Researcher: The target is an ABM domain-containing protein from Kribbella: METFEVRIAGFADVDEALAMQETVARVLCPEQEHNGPCEVPWGFSVDGPDQLVLGIYATAEKAASVVEDVRPAVEPREVTLMNGTPGRFDELADQYRIEHPAR

The starting nanobody, numbered sequentially along its chain, is: QVQLVESGGGLVQAGGSLRLSCAASGLIISYYAVGWFRQAPGKEREFVAAIDIIGHTYYADSVKGRFTISRDNSKNTQYLQMNSLKPEDTAVYYCAAGLRNGYNLPEAYDYWGQGTQVTVSS

Here is the predicted structure of the unmutated complex.
């Protein structure tokens, strides 16, 4: 498992990018009222005024699946999958181990 | 300029209740995960409670069932209701806001308040 970045571009400003976070998070974790961790640890960042960055800790196969689930939810914005930036989302692996004690 | 301002701290007897508030300016609180941490003299800052952008709540084991985190987006404010207070709850309480979902990790939070003192007497 590794850290990946799902980058969403095309926002007019930072506030528009931040407003998209809930939509994206609900794609990853659709069951708001049920108790349980999301399958994929996630977090957000912004790059400049016009990109929302979703960090995930997953297998490469799962990361590709996340991109395909996110893409229709954010159209017509461009979505790009990248390897995680060292030092940016390092805590997601620790979060996964805390929330998923099984091997 | 982003500011988080805590209020509602004070002196209370054991078994009592307090409600802490964290008022935000310069950011829209519903766009952030928000949390409470506390620090007693001579100890490290420890996680208390958090609520993420989709409404999931998280609590330290020591406060589960006694504390409730919530937010009122119309007032751009989050709250920590603290019931059944104990002397070991005595600390400075800090609110925090961030974009990352590391709810119990201080490094996941980008903005911090200055803190409010809670003192629980026996």
């Amino acid at each position: 498992m590794e850290t990946f970045e799902v980058r969403i571009a095309g926002f007019a400003d930072v506030d528009e990018a931040l407003a998209m976070q809930e939509t994206v998070a609900r794609v990853l974790c659709p069951e708001q009222e049920h108790n349980g961790p999301c399958e994929v640890p996630w977090g957000f960042s912004v790059d400049g005024p016009d990109q929302l960055v979703l960090g995930i800790y997953a297998t490469a196969e799962k990361a590709a699946s996340v991109v395909e689930d996110v893409r229709p939810a954010v159209e017509p914005r461009e979505v790009t999958l990248m390897n995680g930036t060292p030092g940016r989302f390092d805590e997601l692996a620790d979060q996964y181990r805390i929330e998923h004690p099984a091997r | 300029q982003v500011q988080l301002v805590e209020s509602g701290g004070g002196l209370v007897q054991a078994g009592g209740s307090l409600r802490l508030s964290c008022a935000a300016s310069g950011l829209i609180i519903s766009y952030y995960a928000v949390g409470w941490f506390r620090q007693a003299p001579g100890k490290e800052r420890e996680f208390v409670a958090a609520i993420d952008i989709i409404g999931h709540t998280y609590y330290a084991d020591s406060v589960k069932g006694r504390f409730t985190i919530s937010r009122d987006n119309s007032k751009n404010t989050q709250y920590l209701q603290m019931n059944s207070l104990k002397p070991e709850d005595t600390a400075v309480y800090y609110c925090a806001a961030g974009l990352r979902n590391g709810y119990n990790l201080p490094e996941a939070y980008d903005y911090w308040g200055q803190g409010t003192q809670v003192t629980v007497s026996s």

Modeller: All structures and outcomes here are computed predictions, untested by experiment.

Researcher: The first candidate changes the binder's CDR3, with R to S at position 100 and G to A at position 102. What do the original residues touch?

Modeller: R100 reaches the target's R88 and F89 and forms a salt bridge with E91, while G102 only grazes Q95. The candidate is predicted to bind far more tightly and becomes the best design so far. S100 hydrogen-bonds to E91, A102 rests against E91 and Q95, and the binder's L105 gains contact with target D94 and Q95. A shorter side chain and an added methyl may together seat the loop closer to that helix.

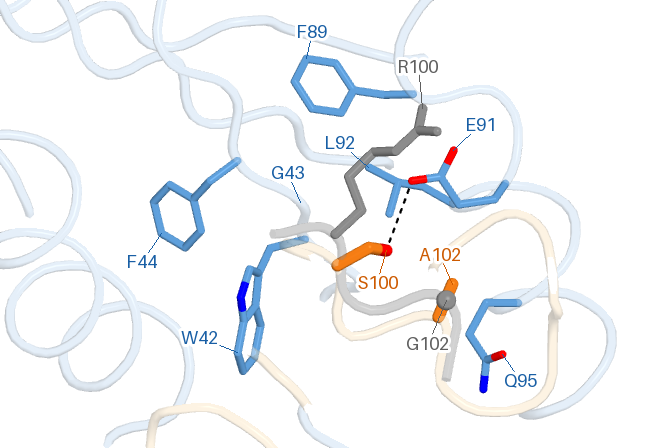
R to S at position 100 and G to A at position 102, with old side chains gray, new ones orange, and target residues, including E91 and Q95, blue. The close-ups each come from a single predicted structure, whose polar contacts are dashed; the text follows the consensus of the predictions, so the two can differ.

Researcher: Building on that, what about D to L at position 52 and L to I at position 99?

Modeller: D52 brushes target W42; L99 contacts L18 and F44, with a backbone hydrogen bond to F44. The pair is predicted to be very damaging. L52 finds no stable partner, and I99 keeps the bond but trades L18 for S45. Branching nearer the backbone may cost it reach.

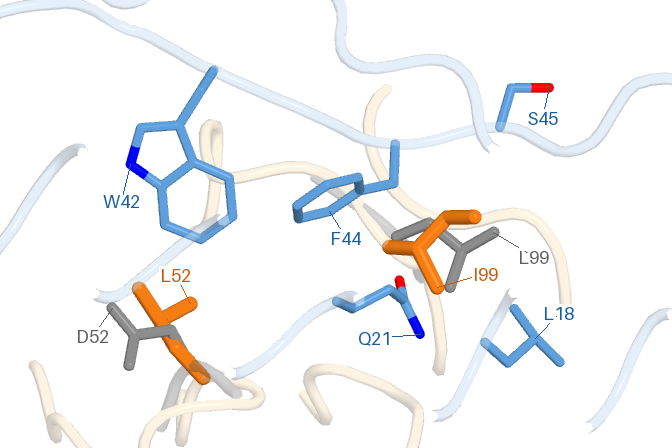
D to L at position 52 and L to I at position 99, near target L18, W42 and F44.

Researcher: And Y to R at position 31 with I to D at position 53?

Modeller: Y31, in CDR1, lies against target L18 and A19, its backbone bonding to Q21. I53, in CDR2, touches Q21 and A25. This is a much poorer predicted binder, with no reliable placement on the target. Putting charges into two largely nonpolar contacts is a plausible cause.

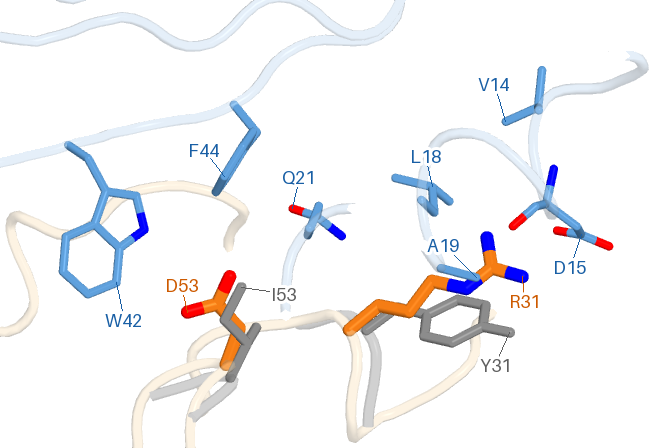
Y to R at position 31 and I to D at position 53, overlaid on the earlier design's pose near target L18, A19 and Q21.

Researcher: Suppose we take I to L at position 53 and N to D at position 104.

Modeller: I53 sits on target Q21 and A25; N104 hydrogen-bonds to Q95 and touches I98. Predicted binding is weaker. L53 leaves A25 for W42 and F44, and D104 keeps Q95 but loses I98. Either the altered shape or a new negative charge beside an acidic helix could be responsible.

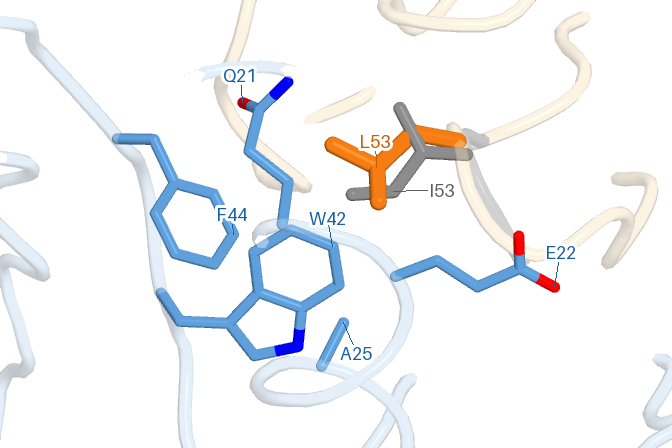
I to L at position 53, near target Q21, A25, W42 and F44.

Researcher: How about I to M at position 53 and I to F at position 54?

Modeller: Beside I53's contacts with target Q21 and A25, I54 covers E22, A25, R26 and C29, and its backbone bonds to R26. These edits are predicted to destabilize the complex greatly. M53 swaps A25 for W42, and F54 loses C29 and the bond. Both remain hydrophobic, so shape probably matters here.

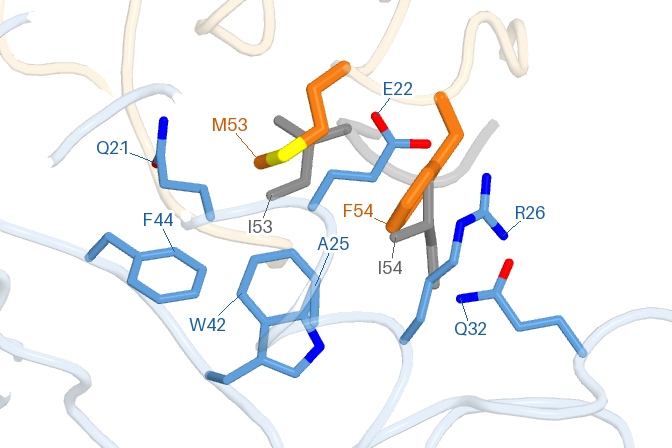
I to M at position 53 and I to F at position 54, near target Q21, A25, R26 and W42.

Researcher: What happens with Y to W at position 31 and L to F at position 105?

Modeller: Y31 rests on target L18 and A19, and L105 spans E91, D94, Q95 and I98. The edits are predicted to be tolerated, with no clear gain, so neither is kept. W31 adds D15 to the old contacts, while F105 loses only E91. Both sites appear to have room for a large ring.

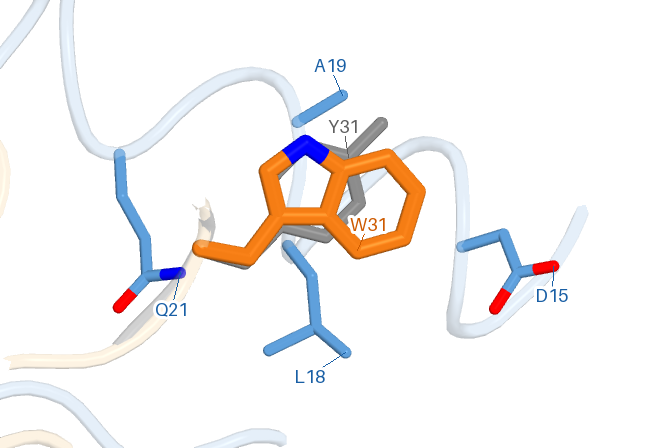
Y to W at position 31, near target D15, L18 and A19.

Researcher: Take Y to F at position 31 with I to T at position 54.

Modeller: Y31 meets target L18 and A19, and I54 runs from E22 to C29. The candidate is predicted to bind much worse. F31 preserves the tyrosine's contacts, but T54 gives up E22 and C29. That points tentatively to threonine being too small and polar for this patch.

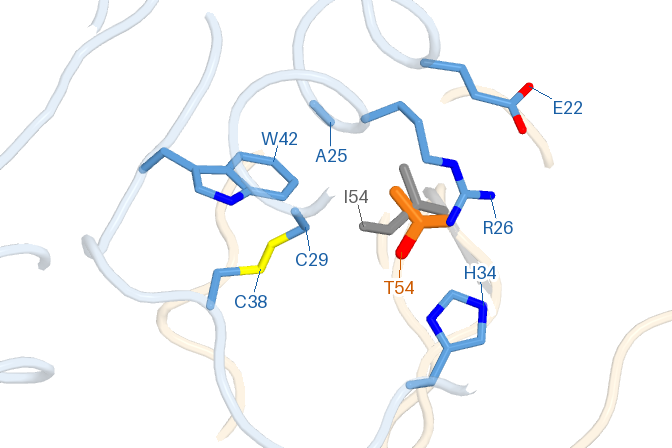
I to T at position 54, near target E22, A25, R26 and C29.

Researcher: What of D to E at position 52 and N to I at position 101?

Modeller: D52 scarcely reaches target W42, whereas N101 lies against it and hydrogen-bonds to its backbone through both main chain and side chain. A large loss in binding is predicted. E52 has no lasting contact. I101 adds P41 and keeps the main-chain bond, but its hydrocarbon side chain cannot supply the other, which may contribute.

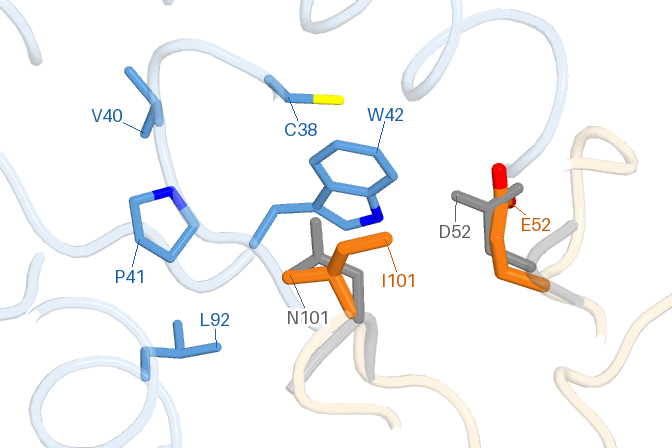
D to E at position 52 and N to I at position 101, near target P41 and W42.

Researcher: And I to L at position 54 with N to G at position 104?

Modeller: I54 contacts target E22, A25, R26 and C29; N104 engages Q95 and I98. Predicted binding is essentially unchanged, and the best design so far stays. L54 retains the first three partners, while G104 hardly meets Q95. Leucine seems a workable substitute, and the asparagine side chain looks dispensable.

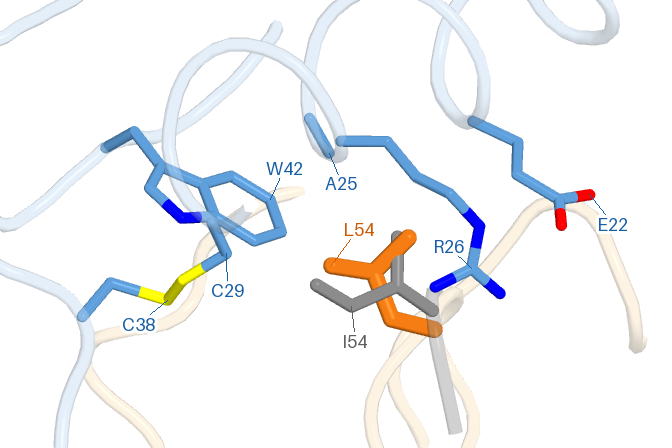
I to L at position 54, near target E22, A25, R26 and C29.

Researcher: Consider S to E at position 100 and N to V at position 101.

Modeller: S100 hydrogen-bonds to target E91, and N101 bonds twice to W42. The combination is predicted to be strongly destabilizing. E100 touches G43 and F89 but brings its negative charge close to E91, and V101 lacks the side-chain bond. Repulsion and lost hydrogen bonding probably both count.

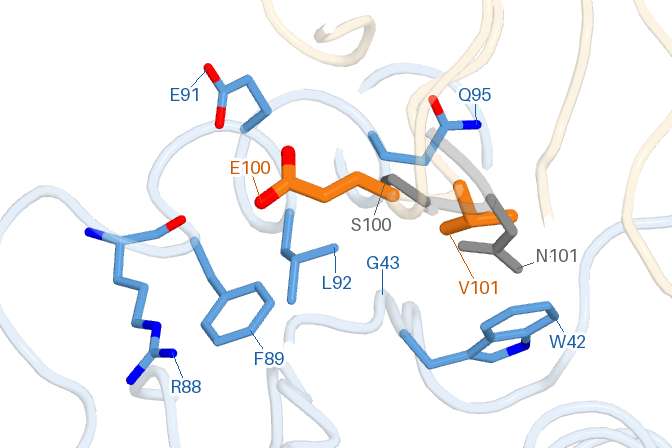
S to E at position 100 and N to V at position 101, near target W42, G43, F89 and E91.

Researcher: What does L to I at position 99 do alongside Y to N at position 103?

Modeller: L99 touches target L18 and F44, and Y103 leans on Q95. The result is a far poorer predicted binder. I99 again exchanges L18 for S45, N103 holds Q95 by a backbone bond, and the binder's N101 loses a bond to target W42. Suspicion of isoleucine grows, though losing the aromatic ring could matter too.

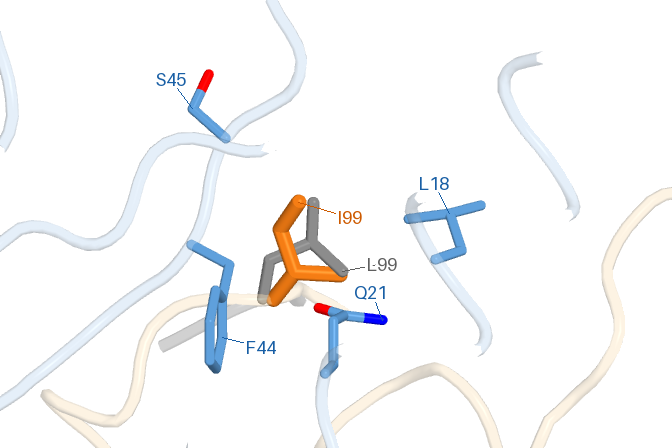
L to I at position 99, near target L18, F44 and S45.

Researcher: How does N to S at position 104 fare with E to R at position 107?

Modeller: N104 contacts target Q95 and I98, while E107 just skims E91. This pair is predicted to be advantageous and becomes the best design so far. S104 bonds to Q95 through both backbone and side chain. R107 forms a salt bridge with D94, bonds to the D90 backbone and touches E91. The binder's Y103 also gains hydrogen bonds to target Q95 and E99. Reversing the charge likely suits this acidic helix, although serine may share the credit.

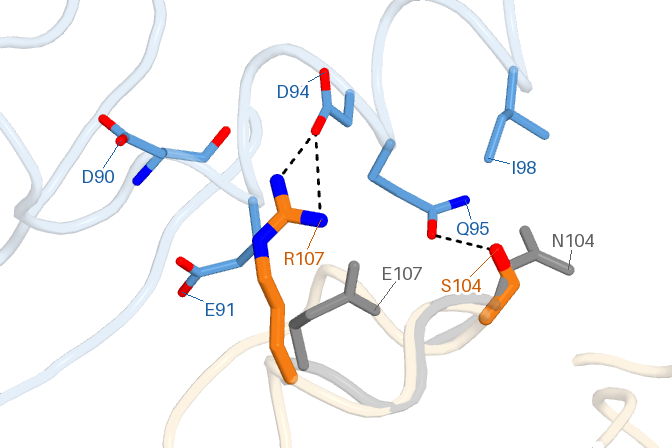
N to S at position 104 and E to R at position 107, near target D90, E91, D94 and Q95.

Researcher: From that design, what about Y to H at position 31 and I to N at position 53?

Modeller: Y31 sits against target L18 and A19, and I53 against Q21 and A25. The candidate is predicted to bind far more weakly. H31 keeps the same partners; N53 bonds to Q21 and touches W42 but leaves A25. A hydrogen bond may be poor compensation for isoleucine's nonpolar fit.

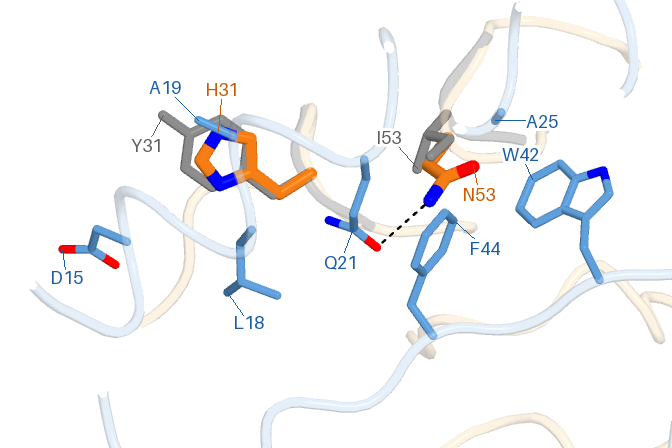
Y to H at position 31 and I to N at position 53, near target L18, Q21, A25 and W42.

Researcher: And S to T at position 100 with Y to L at position 103?

Modeller: S100 bonds to target E91, and Y103 both contacts and bonds to Q95 and E99. Heavy damage to binding is predicted. T100 and L103 make only glancing contacts, and those bonds disappear. Threonine's extra methyl may misplace its hydroxyl, while leucine has neither tyrosine's reach nor its polar tip.

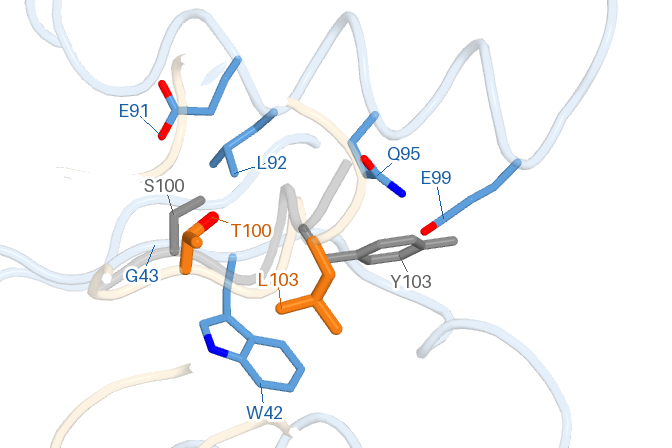
S to T at position 100 and Y to L at position 103, near target E91, Q95 and E99.

Researcher: In CDR2, what follows from H to R at position 56 and Y to G at position 58?

Modeller: Both original residues lie against target H34. The candidate is predicted to bind worse. R56 turns to C29, C38 and the G36 backbone, and G58 makes no consistent contact. Further away, the binder's Y103 lets go of target E99. The new contacts apparently fail to replace two rings against H34.

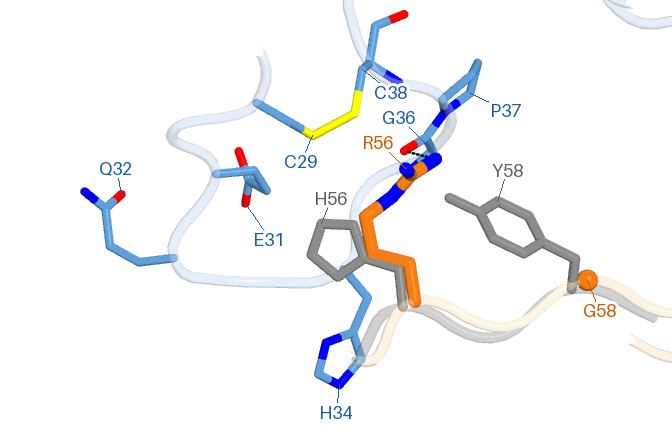
H to R at position 56 and Y to G at position 58, near target C29, H34, G36 and C38.

Researcher: Suppose we pair I to F at position 54 with L to N at position 105.

Modeller: I54 covers target E22, A25, R26 and C29, and L105 covers E91, D94, Q95 and I98. The complex is predicted to be much less stable. F54 again misses C29, now touching Q32. N105 bonds to D94 but abandons Q95 and I98. Since phenylalanine at 105 appears in a tolerated candidate, that site probably prefers nonpolar bulk.

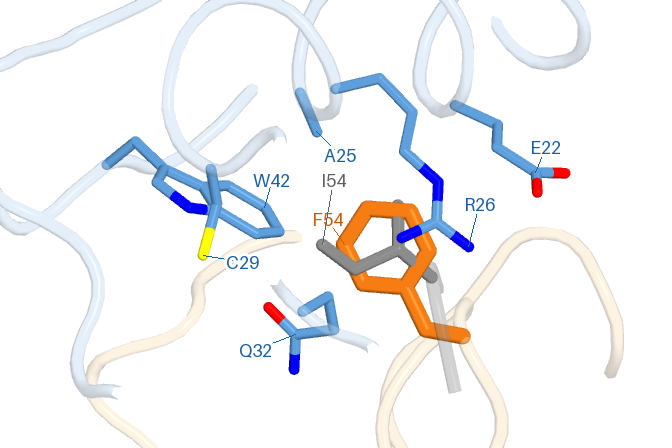
I to F at position 54, near target A25, R26, C29 and Q32.

Researcher: What about N to G at position 101 and Y to P at position 103?

Modeller: N101 rests on target W42 and pairs with its backbone; Y103 holds Q95 and E99. This is a poorer predicted binder. G101 retains only the backbone bond, and P103 touches Q95 without bonding to it or reaching E99. Lost side-chain contacts are a likely cause, and proline also lacks a backbone hydrogen to donate.

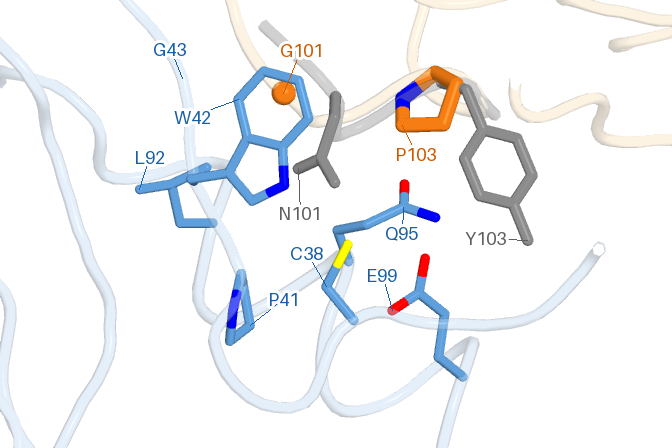
N to G at position 101 and Y to P at position 103, near target W42, Q95 and E99.

Researcher: Which design is best overall?

Modeller: The one combining S100, A102, S104 and R107, predicted to bind far better than the starting nanobody: QVQLVESGGGLVQAGGSLRLSCAASGLIISYYAVGWFRQAPGKEREFVAAIDIIGHTYYADSVKGRFTISRDNSKNTQYLQMNSLKPEDTAVYYCAAGLSNAYSLPRAYDYWGQGTQVTVSS

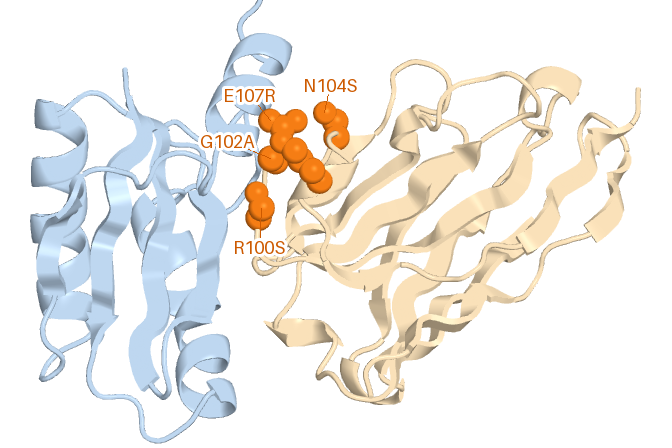
The final complex, with the target pale blue, the binder pale orange and side chains differing from the start as orange spheres.

Researcher: What does this target want from a binder?

Modeller: Because the edits come in pairs, individual preferences are inferences. Along the target's L18 to C29 stretch, the predictions favor a large aromatic at binder position 31, isoleucine at 53, and isoleucine or leucine at 54. The binder's H56 and Y58 cover target H34, while L99 and N101 pair with the target backbone at F44 and W42.

Against the acidic surface from target D90 to E99, they favor small residues at binder positions 100, 102 and 104, tyrosine at 103, a bulky hydrophobe at 105 and a positive charge at 107.

They disfavor added negative charge near that surface, polar replacements at binder positions 53, 54 and 105, phenylalanine at 54, and branching next to the backbone at 99 to 101. Replacing D52 also looks unpromising, though its faint contact does not explain why.